Substitutions in a nanobody against an Enterococcus faecium DUF1149 family protein

Target, a DUF1149 family protein from Enterococcus faecium: MKVIREKIQVEEFSYFKISYSDGEETILSLTLKKNHEDFYELYLHVYLILENCQFVGTMSQRFSLQAENPTEERQLIYQEISFSLINELLKSFFKLIKCLVYEITEITFDEPGIKLSFIFE

Starting nanobody, numbered sequentially along its chain: QVQLQESGGGLVQAGGSLRLSCAASGRTDHITSMAWFRQTPGKEREFVAAILLKQGVTLYADSVKGRLTISRGNAKNTVSLQMNVLKPDDTAVYYCAAYVKVNGKETQYWGQGTQVTVSS

Modelled complex:
Amino acid sequence: MKVIREKIQVEEFSYFKISYSDGEETILSLTLKKNHEDFYELYLHVYLILENCQFVGTMSQRFSLQAENPTEERQLIYQEISFSLINELLKSFFKLIKCLVYEITEITFDEPGIKLSFIFE
Amino acid sequence: QVQLQESGGGLVQAGGSLRLSCAASGRTDHITSMAWFRQTPGKEREFVAAILLKQGVTLYADSVKGRLTISRGNAKNTVSLQMNVLKPDDTAVYYCAAYVKVNGKETQYWGQGTQVTVSS
Repeated sequence: MKVIREKIQVEEFSYFKISYSDGEETILSLTLKKNHEDFYELYLHVYLILENCQFVGTMSQRFSLQAENPTEERQLIYQEISFSLINELLKSFFKLIKCLVYEITEITFDEPGIKLSFIFE
Repeated sequence: QVQLQESGGGLVQAGGSLRLSCAASGRTDHITSMAWFRQTPGKEREFVAAILLKQGVTLYADSVKGRLTISRGNAKNTVSLQMNVLKPDDTAVYYCAAYVKVNGKETQYWGQGTQVTVSS
């Protein structure tokens, strides 16, 4: 099974300086869309709540799967999503979010930026 | 060595709601993700929603976003699928799946399914 990936597109990424976050929690969710042309779009929706700021955004990554034999082609048809693949795509999103959050918070607070950490398997 | 039990299916009118639940038992310490799939007779099984348990990240098929919500259940190793604004097209057998990753190899376990029927 061969995976063909395109570069991440940042659809929206907004920063908000806040003085207090009361009871709100960080939400990260993905939406998987299959298009008519045999490719997938993975959307990451970001609602990141930190002590003195929050980020709201959407990023996307297009990919396609190419079967290398007839058995794999049959298995591509909607029956199973490889979560190993989803995790690899998610790592790319997280790398970008870590960078954006670090740089923006460093500038905003005039101190070393916030280093986010995401757990992967 | 992971067993899954779905519950909460049934008959509901269009526009109604149902809540599905899935409990995992057995060797559950290595479960990395849990998911819901659905299948109508004569069609391929389709992905609905998943949760990546360690990251706490949810994943949805575009066709169900905003209507169906996957979440952790109250009991350990349980996930729920809240289904709102149901349509006749949502009629299917809903299957729970669990994904276990050991030494880089991913293994899937499936439940027996629970029927959801949405009448016009």

All structures and changes in binding are computational predictions, and none was confirmed by measurement.

The first candidate carried Lys101→Tyr in CDR3, where the lysine grazed the target's Ser84 and Glu121. It was predicted to bind about as well as its parent, the starting design, and was not kept. Tyrosine only brushed Ser84, while the binder's Lys54 and Gln55 lost some packing near the target's C-terminus.

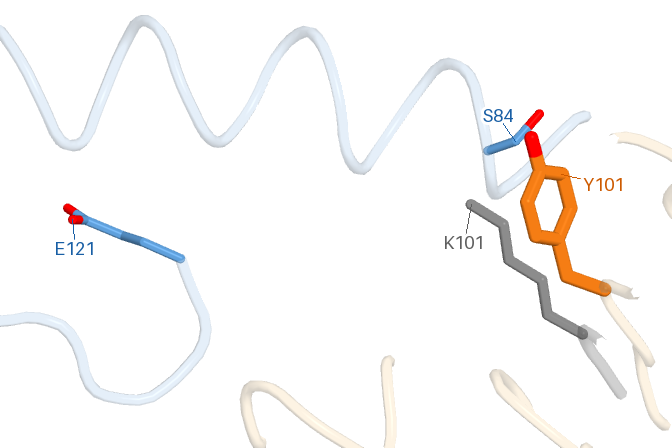
Lys101→Tyr near Ser84 and Glu121, with the old side chain gray, the new one orange and target residues blue. Only one of the repeated predictions is pictured each time, with dashes for its possible hydrogen bonds; the text counts only contacts that most of the models share.

Next came Thr58→Ile + Leu59→Ile + Glu106→Phe. In CDR2, Thr58 made backbone hydrogen bonds to the target's strand at Leu28 and Leu30, and Leu59 packed against Leu30, Thr31 and Ile86. Glu106 in CDR3 skimmed target residues Ser82 to Ser84. The candidate was a far poorer predicted binder. No reliable pose emerged, leaving the cause unresolved.

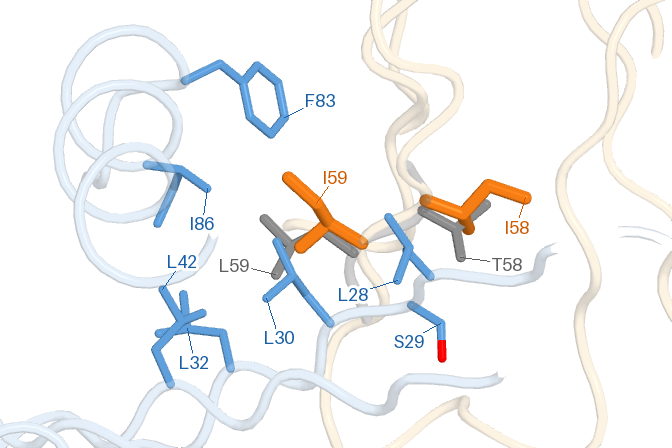
Thr58→Ile and Leu59→Ile beside the target's Leu28, Leu30 and Leu32.

In Lys54→Arg + Val57→Ile + Val100→Thr, the CDR2 lysine had packed against the target's Ile119 and formed a salt bridge with Glu121. Val57 had rested on Leu28, Leu30 and Leu90, and Val100 in CDR3 had no persistent contact. This candidate was predicted to bind more tightly and became the parent. Arginine kept the salt bridge, isoleucine touched Leu28 and Leu30, and threonine made no lasting contact. The larger isoleucine may have filled its hydrophobic site better, but no substitution could be credited alone.

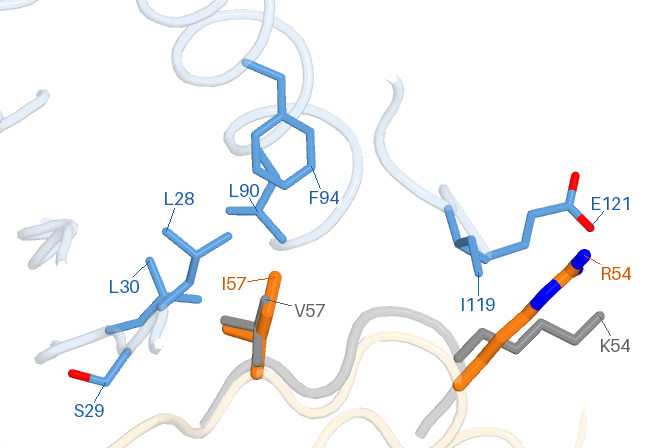
Val57→Ile and Lys54→Arg with the target's Leu28, Leu30, Leu90 and Glu121.

Tyr99→His + Glu106→Asn changed two CDR3 residues, a tyrosine lying against the target's Phe83 and a glutamate lightly touching that loop and helix junction. The pair was predicted to impair binding severely, and the complex could not be placed with confidence. Either weaker packing on Phe83 or loss of the acidic group could have been responsible.

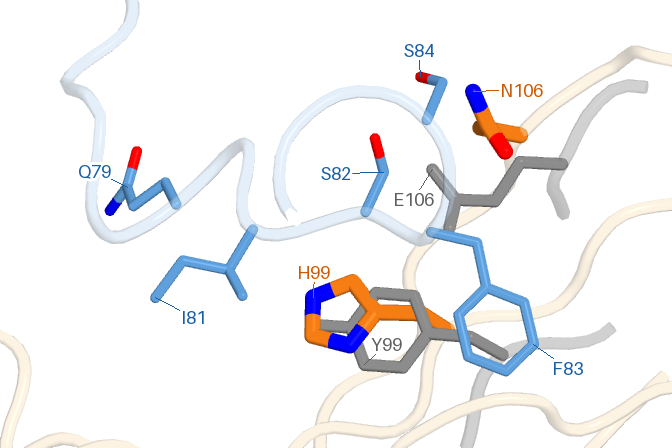
Tyr99→His and Glu106→Asn near the target's Ser82, Phe83 and Ser84.

Leu52→Val + Thr58→Ile altered a CDR2 leucine touching the target's Phe83 and the threonine whose backbone bonded to Leu30. A much weaker binder was expected, again without a dependable pose. Thr58→Ile had now appeared in two such candidates, which cast suspicion on it, although shortening Leu52 could also have mattered.

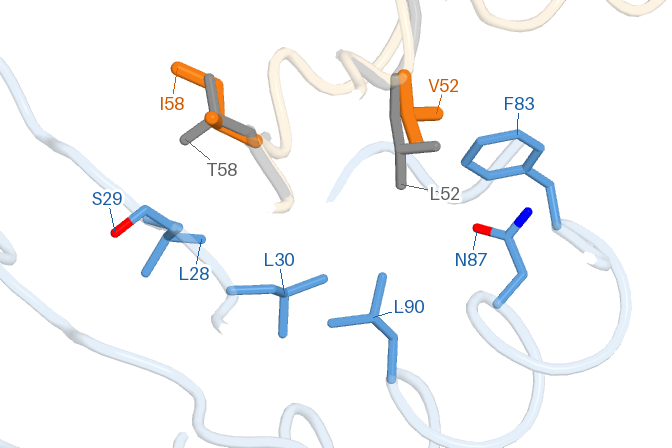
Leu52→Val and Thr58→Ile laid onto the parent's pose, near the target's Leu30 and Phe83.

Ile57→Val + Tyr99→Met + Lys101→Arg replaced residues that met the target at Leu28 and Leu30, at Phe83, and faintly at Ser84, respectively. The candidate was a poorer predicted binder. Those contacts all survived, and valine also reached Leu90, so they did not explain the decline. Less bulk at 57 or the missing ring at 99 was a possible cause.

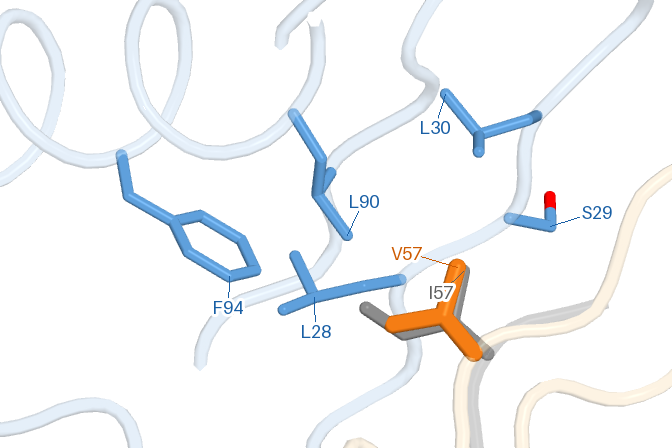
Ile57→Val among the target's Leu28, Leu30, Leu90 and Phe94.

Ser33→Ala acted on a CDR1 serine that sat against the target's Phe83. It was predicted to be helpful, and the candidate became the parent. Alanine kept that contact, although the binder's Phe47 lost one with the target's Tyr78. A hydroxyl is costly to bury without a hydrogen-bond partner, so a nonpolar side chain probably suited the phenyl ring better.

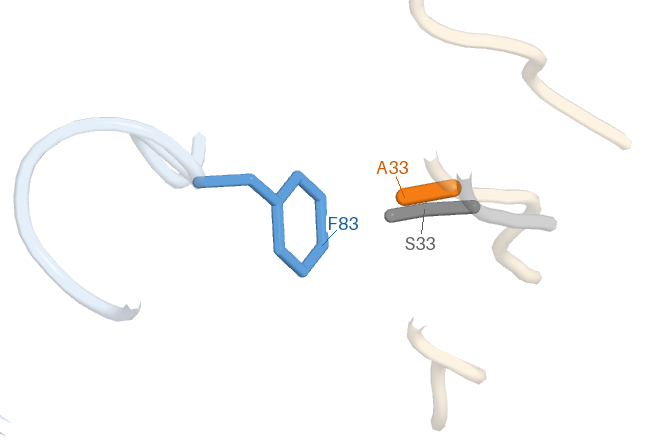
Ser33→Ala against the target's Phe83.

Asn103→Asp concerned a CDR3 residue with no stable target contact. It was predicted to be harmless but brought no gain, and the parent stayed. Aspartate also remained clear of the target, presumably leaving its charge in solvent.

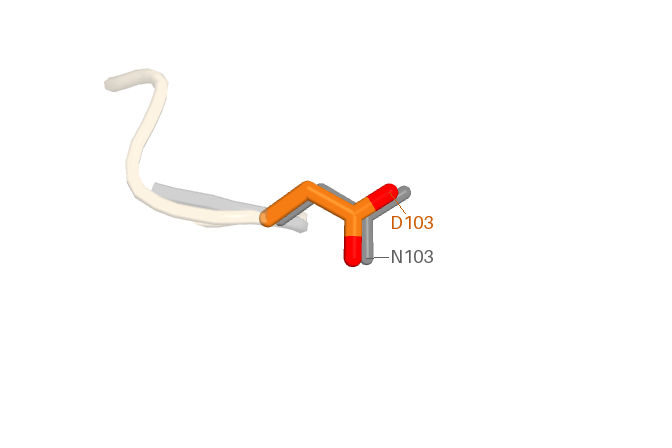
Asn103→Asp, with no target residue close enough to be drawn.

Arg54→His + Ile57→Val + Tyr99→Lys followed. In this parent, Arg54 only grazed the target's Ile119 and Phe120, Ile57 nestled among Leu28, Leu30, Leu90 and Phe94, and Tyr99 covered Phe83. Binding was predicted to be far weaker, with no trustworthy pose. A charge at the hydrophobic Phe83 site was a plausible cause, but the accompanying substitutions prevented a firm conclusion.

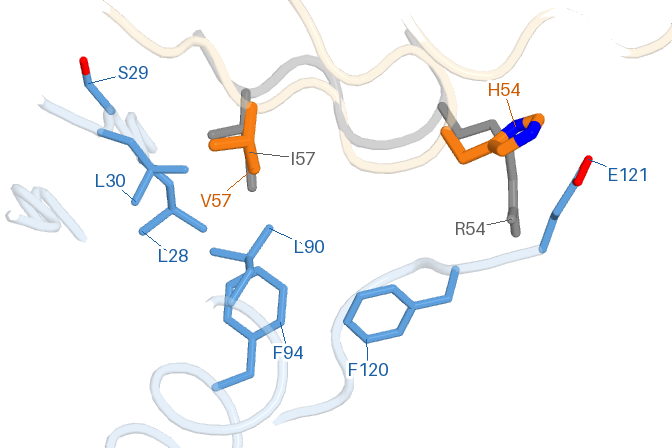
Ile57→Val and Arg54→His near the target's Leu30, Leu90, Phe94 and Phe120.

Arg54→Tyr + Leu59→Tyr exchanged the same peripheral arginine and a leucine touching the target's Leu30, Thr31, Leu32 and Ile86. The pair was predicted to be very harmful. Tyr54 found no steady partner, while Tyr59 extended to Leu42, Ile81 and Phe83. The binder's Asp62 lost its backbone hydrogen bond to Leu32, and its Phe37 lost contact with Ile81, suggesting that the ring at 59 pushed the surfaces apart.

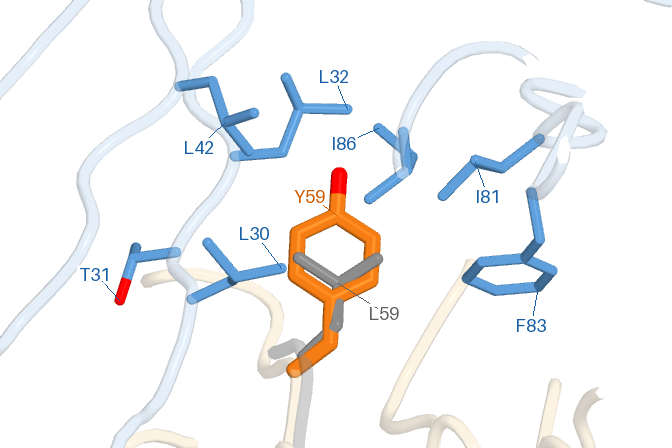
Leu59→Tyr among the target's Leu30, Leu32, Leu42, Ile81 and Phe83.

Lys101→Tyr + Gln108→Pro changed CDR3 residues that lightly brushed the target's Ser84 and Glu80, respectively. This candidate was expected to be a stronger binder and took over as parent. Tyrosine now packed against Ser84, and proline had no lasting contact. Because Lys101→Tyr alone had been neutral in the starting design, the gain may have depended on proline stiffening the loop or on the changed background.

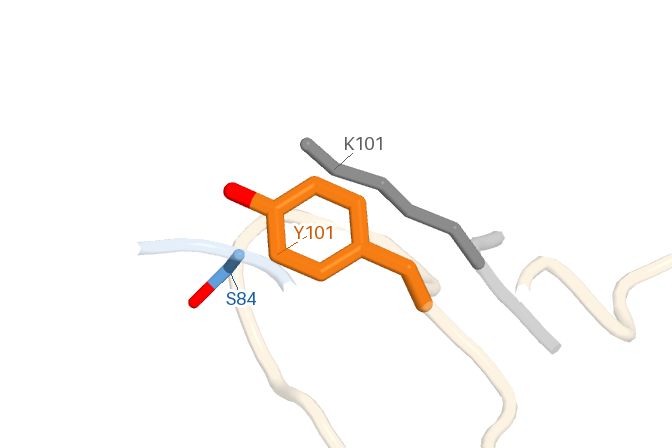
Lys101→Tyr beside the target's Ser84.

Ala33→Val enlarged the CDR1 side chain facing the target's Phe83. Predicted binding was essentially unchanged, and alanine was retained. Valine touched Phe83, but the binder's Leu52 no longer did, so the extra bulk may simply have traded one contact for another.

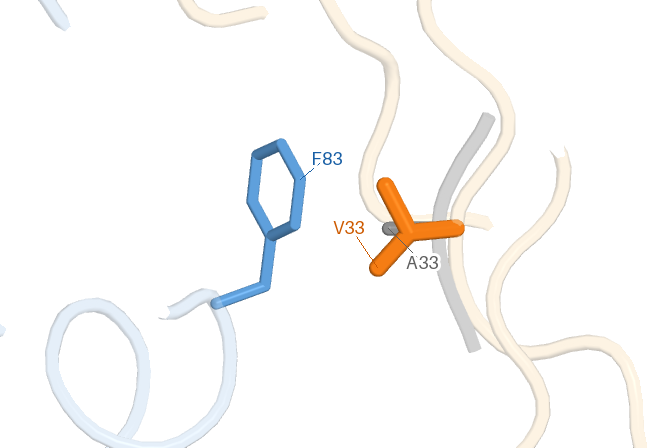
Ala33→Val against the target's Phe83.

Leu52→Ile + Thr58→Ala + Leu59→Phe involved CDR2 residues that respectively packed on the target's Phe83, bonded to the Leu30 backbone and lay along Leu30 to Leu32. The candidate was predicted to bind much more weakly. Ile52 lost Phe83 and only skimmed other residues, Ala58 kept the backbone bond, and Phe59 reached as far as Leu42, Phe83 and Ile86. Poorer packing at 52 and crowding at 59 may both have contributed.

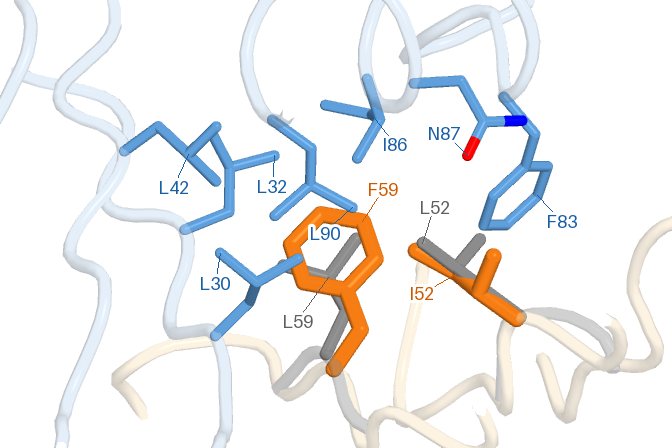
Leu52→Ile and Leu59→Phe near the target's Leu30, Leu42, Phe83 and Ile86.

Leu59→Tyr was then made alone, replacing the leucine that lay along the target's Leu30, Thr31 and Leu32. The result was a far poorer predicted binder. Tyrosine touched Leu32 and Phe83, and the binder's Tyr60 lost its backbone hydrogen bond to Leu32 while its Phe47 left Ile81. New contacts by the binder's Arg54 and Glu106 did not compensate. The bulky ring probably disturbed the strand pairing.

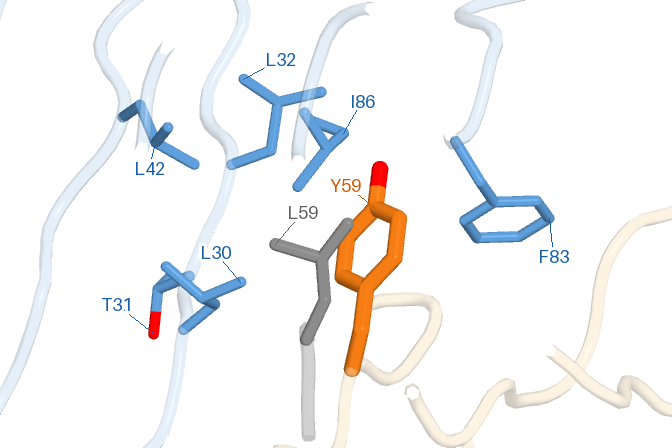
Leu59→Tyr among the target's Leu30, Leu32, Phe83 and Ile86.

Leu59→Ile changed the branching of that same strand-facing leucine. The candidate was predicted to bind about equally well, so the parent stood. Isoleucine touched the target's Leu30, Phe83 and Ile86, and apparently fitted because it matched leucine in size and hydrophobicity. This pointed toward Thr58→Ile or Glu106→Phe as the problem in the earlier candidate that contained all three.

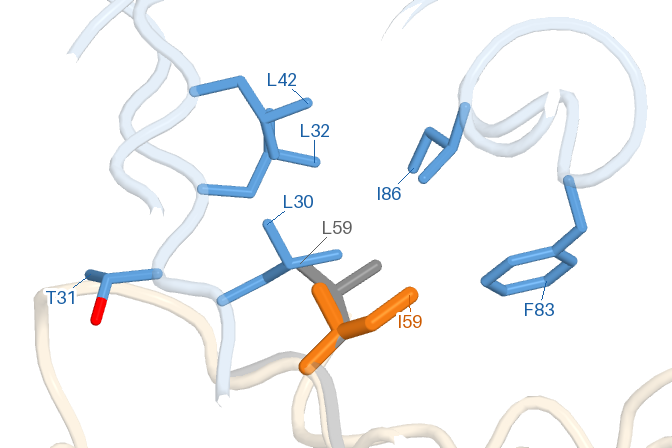
Leu59→Ile among the target's Leu30, Leu32, Phe83 and Ile86.

Leu59→Phe put a ring without a hydroxyl where leucine met the target's Leu30 to Leu32. It was predicted to impair binding, though less than tyrosine had. Phenylalanine contacted Leu30, Leu32, Leu42, Phe83 and Ile86, so wider contact did not mean a better fit. The series suggested a site too tight for a ring, with tyrosine's hydroxyl adding a further penalty.

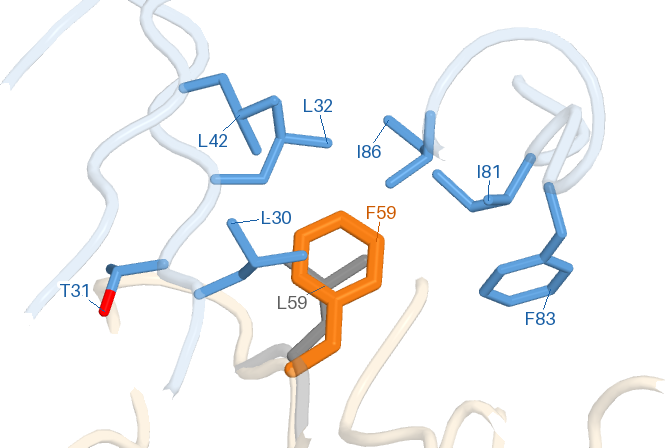
Leu59→Phe among the target's Leu30, Leu32, Leu42, Phe83 and Ile86.

Arg54→Lys restored the original residue where arginine now barely reached the target's Phe120. The reversal was predicted to be neutral and was not adopted. Lysine packed on Phe120, and the binder's Glu44 gained contact with the target's Ile77. Either basic residue seemed to serve, hinting that the earlier gain owed more to Val57→Ile or Val100→Thr.

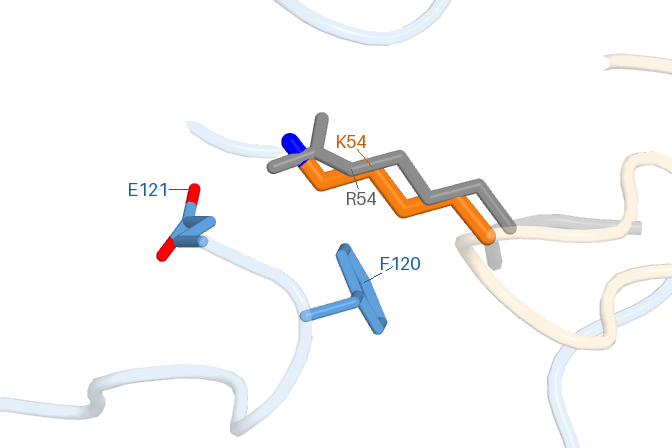
Arg54→Lys near the target's Phe120 and Glu121.

Tyr101→Glu replaced the ring resting on the target's Ser84 with an acidic side chain. No appreciable change in binding was predicted, and tyrosine stayed. Glutamate only grazed Ser84, so that packing appeared dispensable, which made Pro108 the likelier source of the gain it had shared with Tyr101.

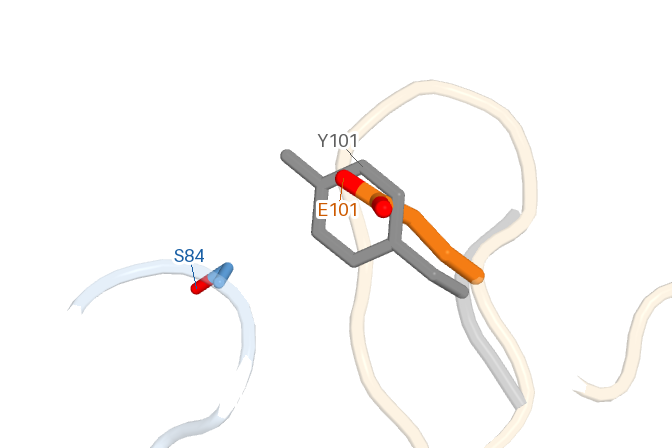
Tyr101→Glu beside the target's Ser84.

The best design carried Ser33→Ala + Lys54→Arg + Val57→Ile + Val100→Thr + Lys101→Tyr + Gln108→Pro. It was a far better predicted binder than the starting nanobody, with a confidently modelled interface.

Its sequence: QVQLQESGGGLVQAGGSLRLSCAASGRTDHITAMAWFRQTPGKEREFVAAILLRQGITLYADSVKGRLTISRGNAKNTVSLQMNVLKPDDTAVYYCAAYTYVNGKETPYWGQGTQVTVSS

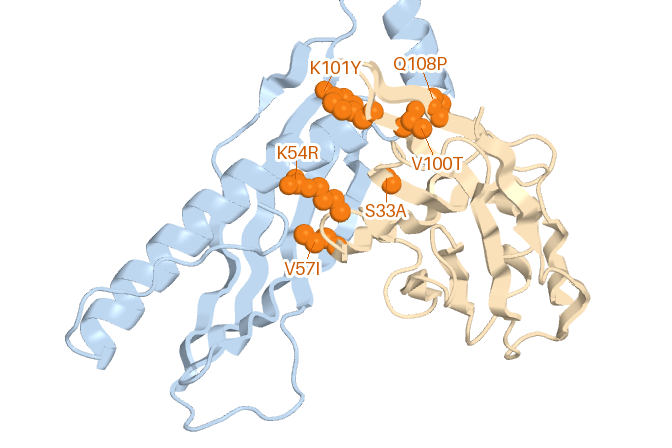
The final complex, with the target pale blue, the binder pale orange and side chains that differ from the start as orange spheres.

Against this target, the predictions favor a binder that pairs with an exposed strand and covers the hydrophobic surface beside it. The backbones of binder residues Thr58, Tyr60 and Asp62 bonded to the target's Leu30 and Leu32, while Ala33, Ala35, Ala50, Leu52 and Tyr99 surrounded its Phe83. Ile57 filled the patch formed by the target's Leu28, Leu30, Leu90, Phe94 and Phe120, and framework residues Phe37 and Phe47 covered its Ile81. Further hydrogen bonds ran from the binder's Gln55, Lys65 and Glu106 to the target's Asn87, His45 and Ser82, respectively.

The clearest predicted preferences are a small nonpolar side chain at binder position 33 and leucine or isoleucine at 59, where aromatic rings are best avoided. Keeping Leu52, Ile57, Thr58, Tyr99 and Glu106 is also favored, as is Pro108, though these were changed only in combinations. Position 54 accepts either lysine or arginine, and positions 101 and 103 tolerate charge changes with little predicted effect.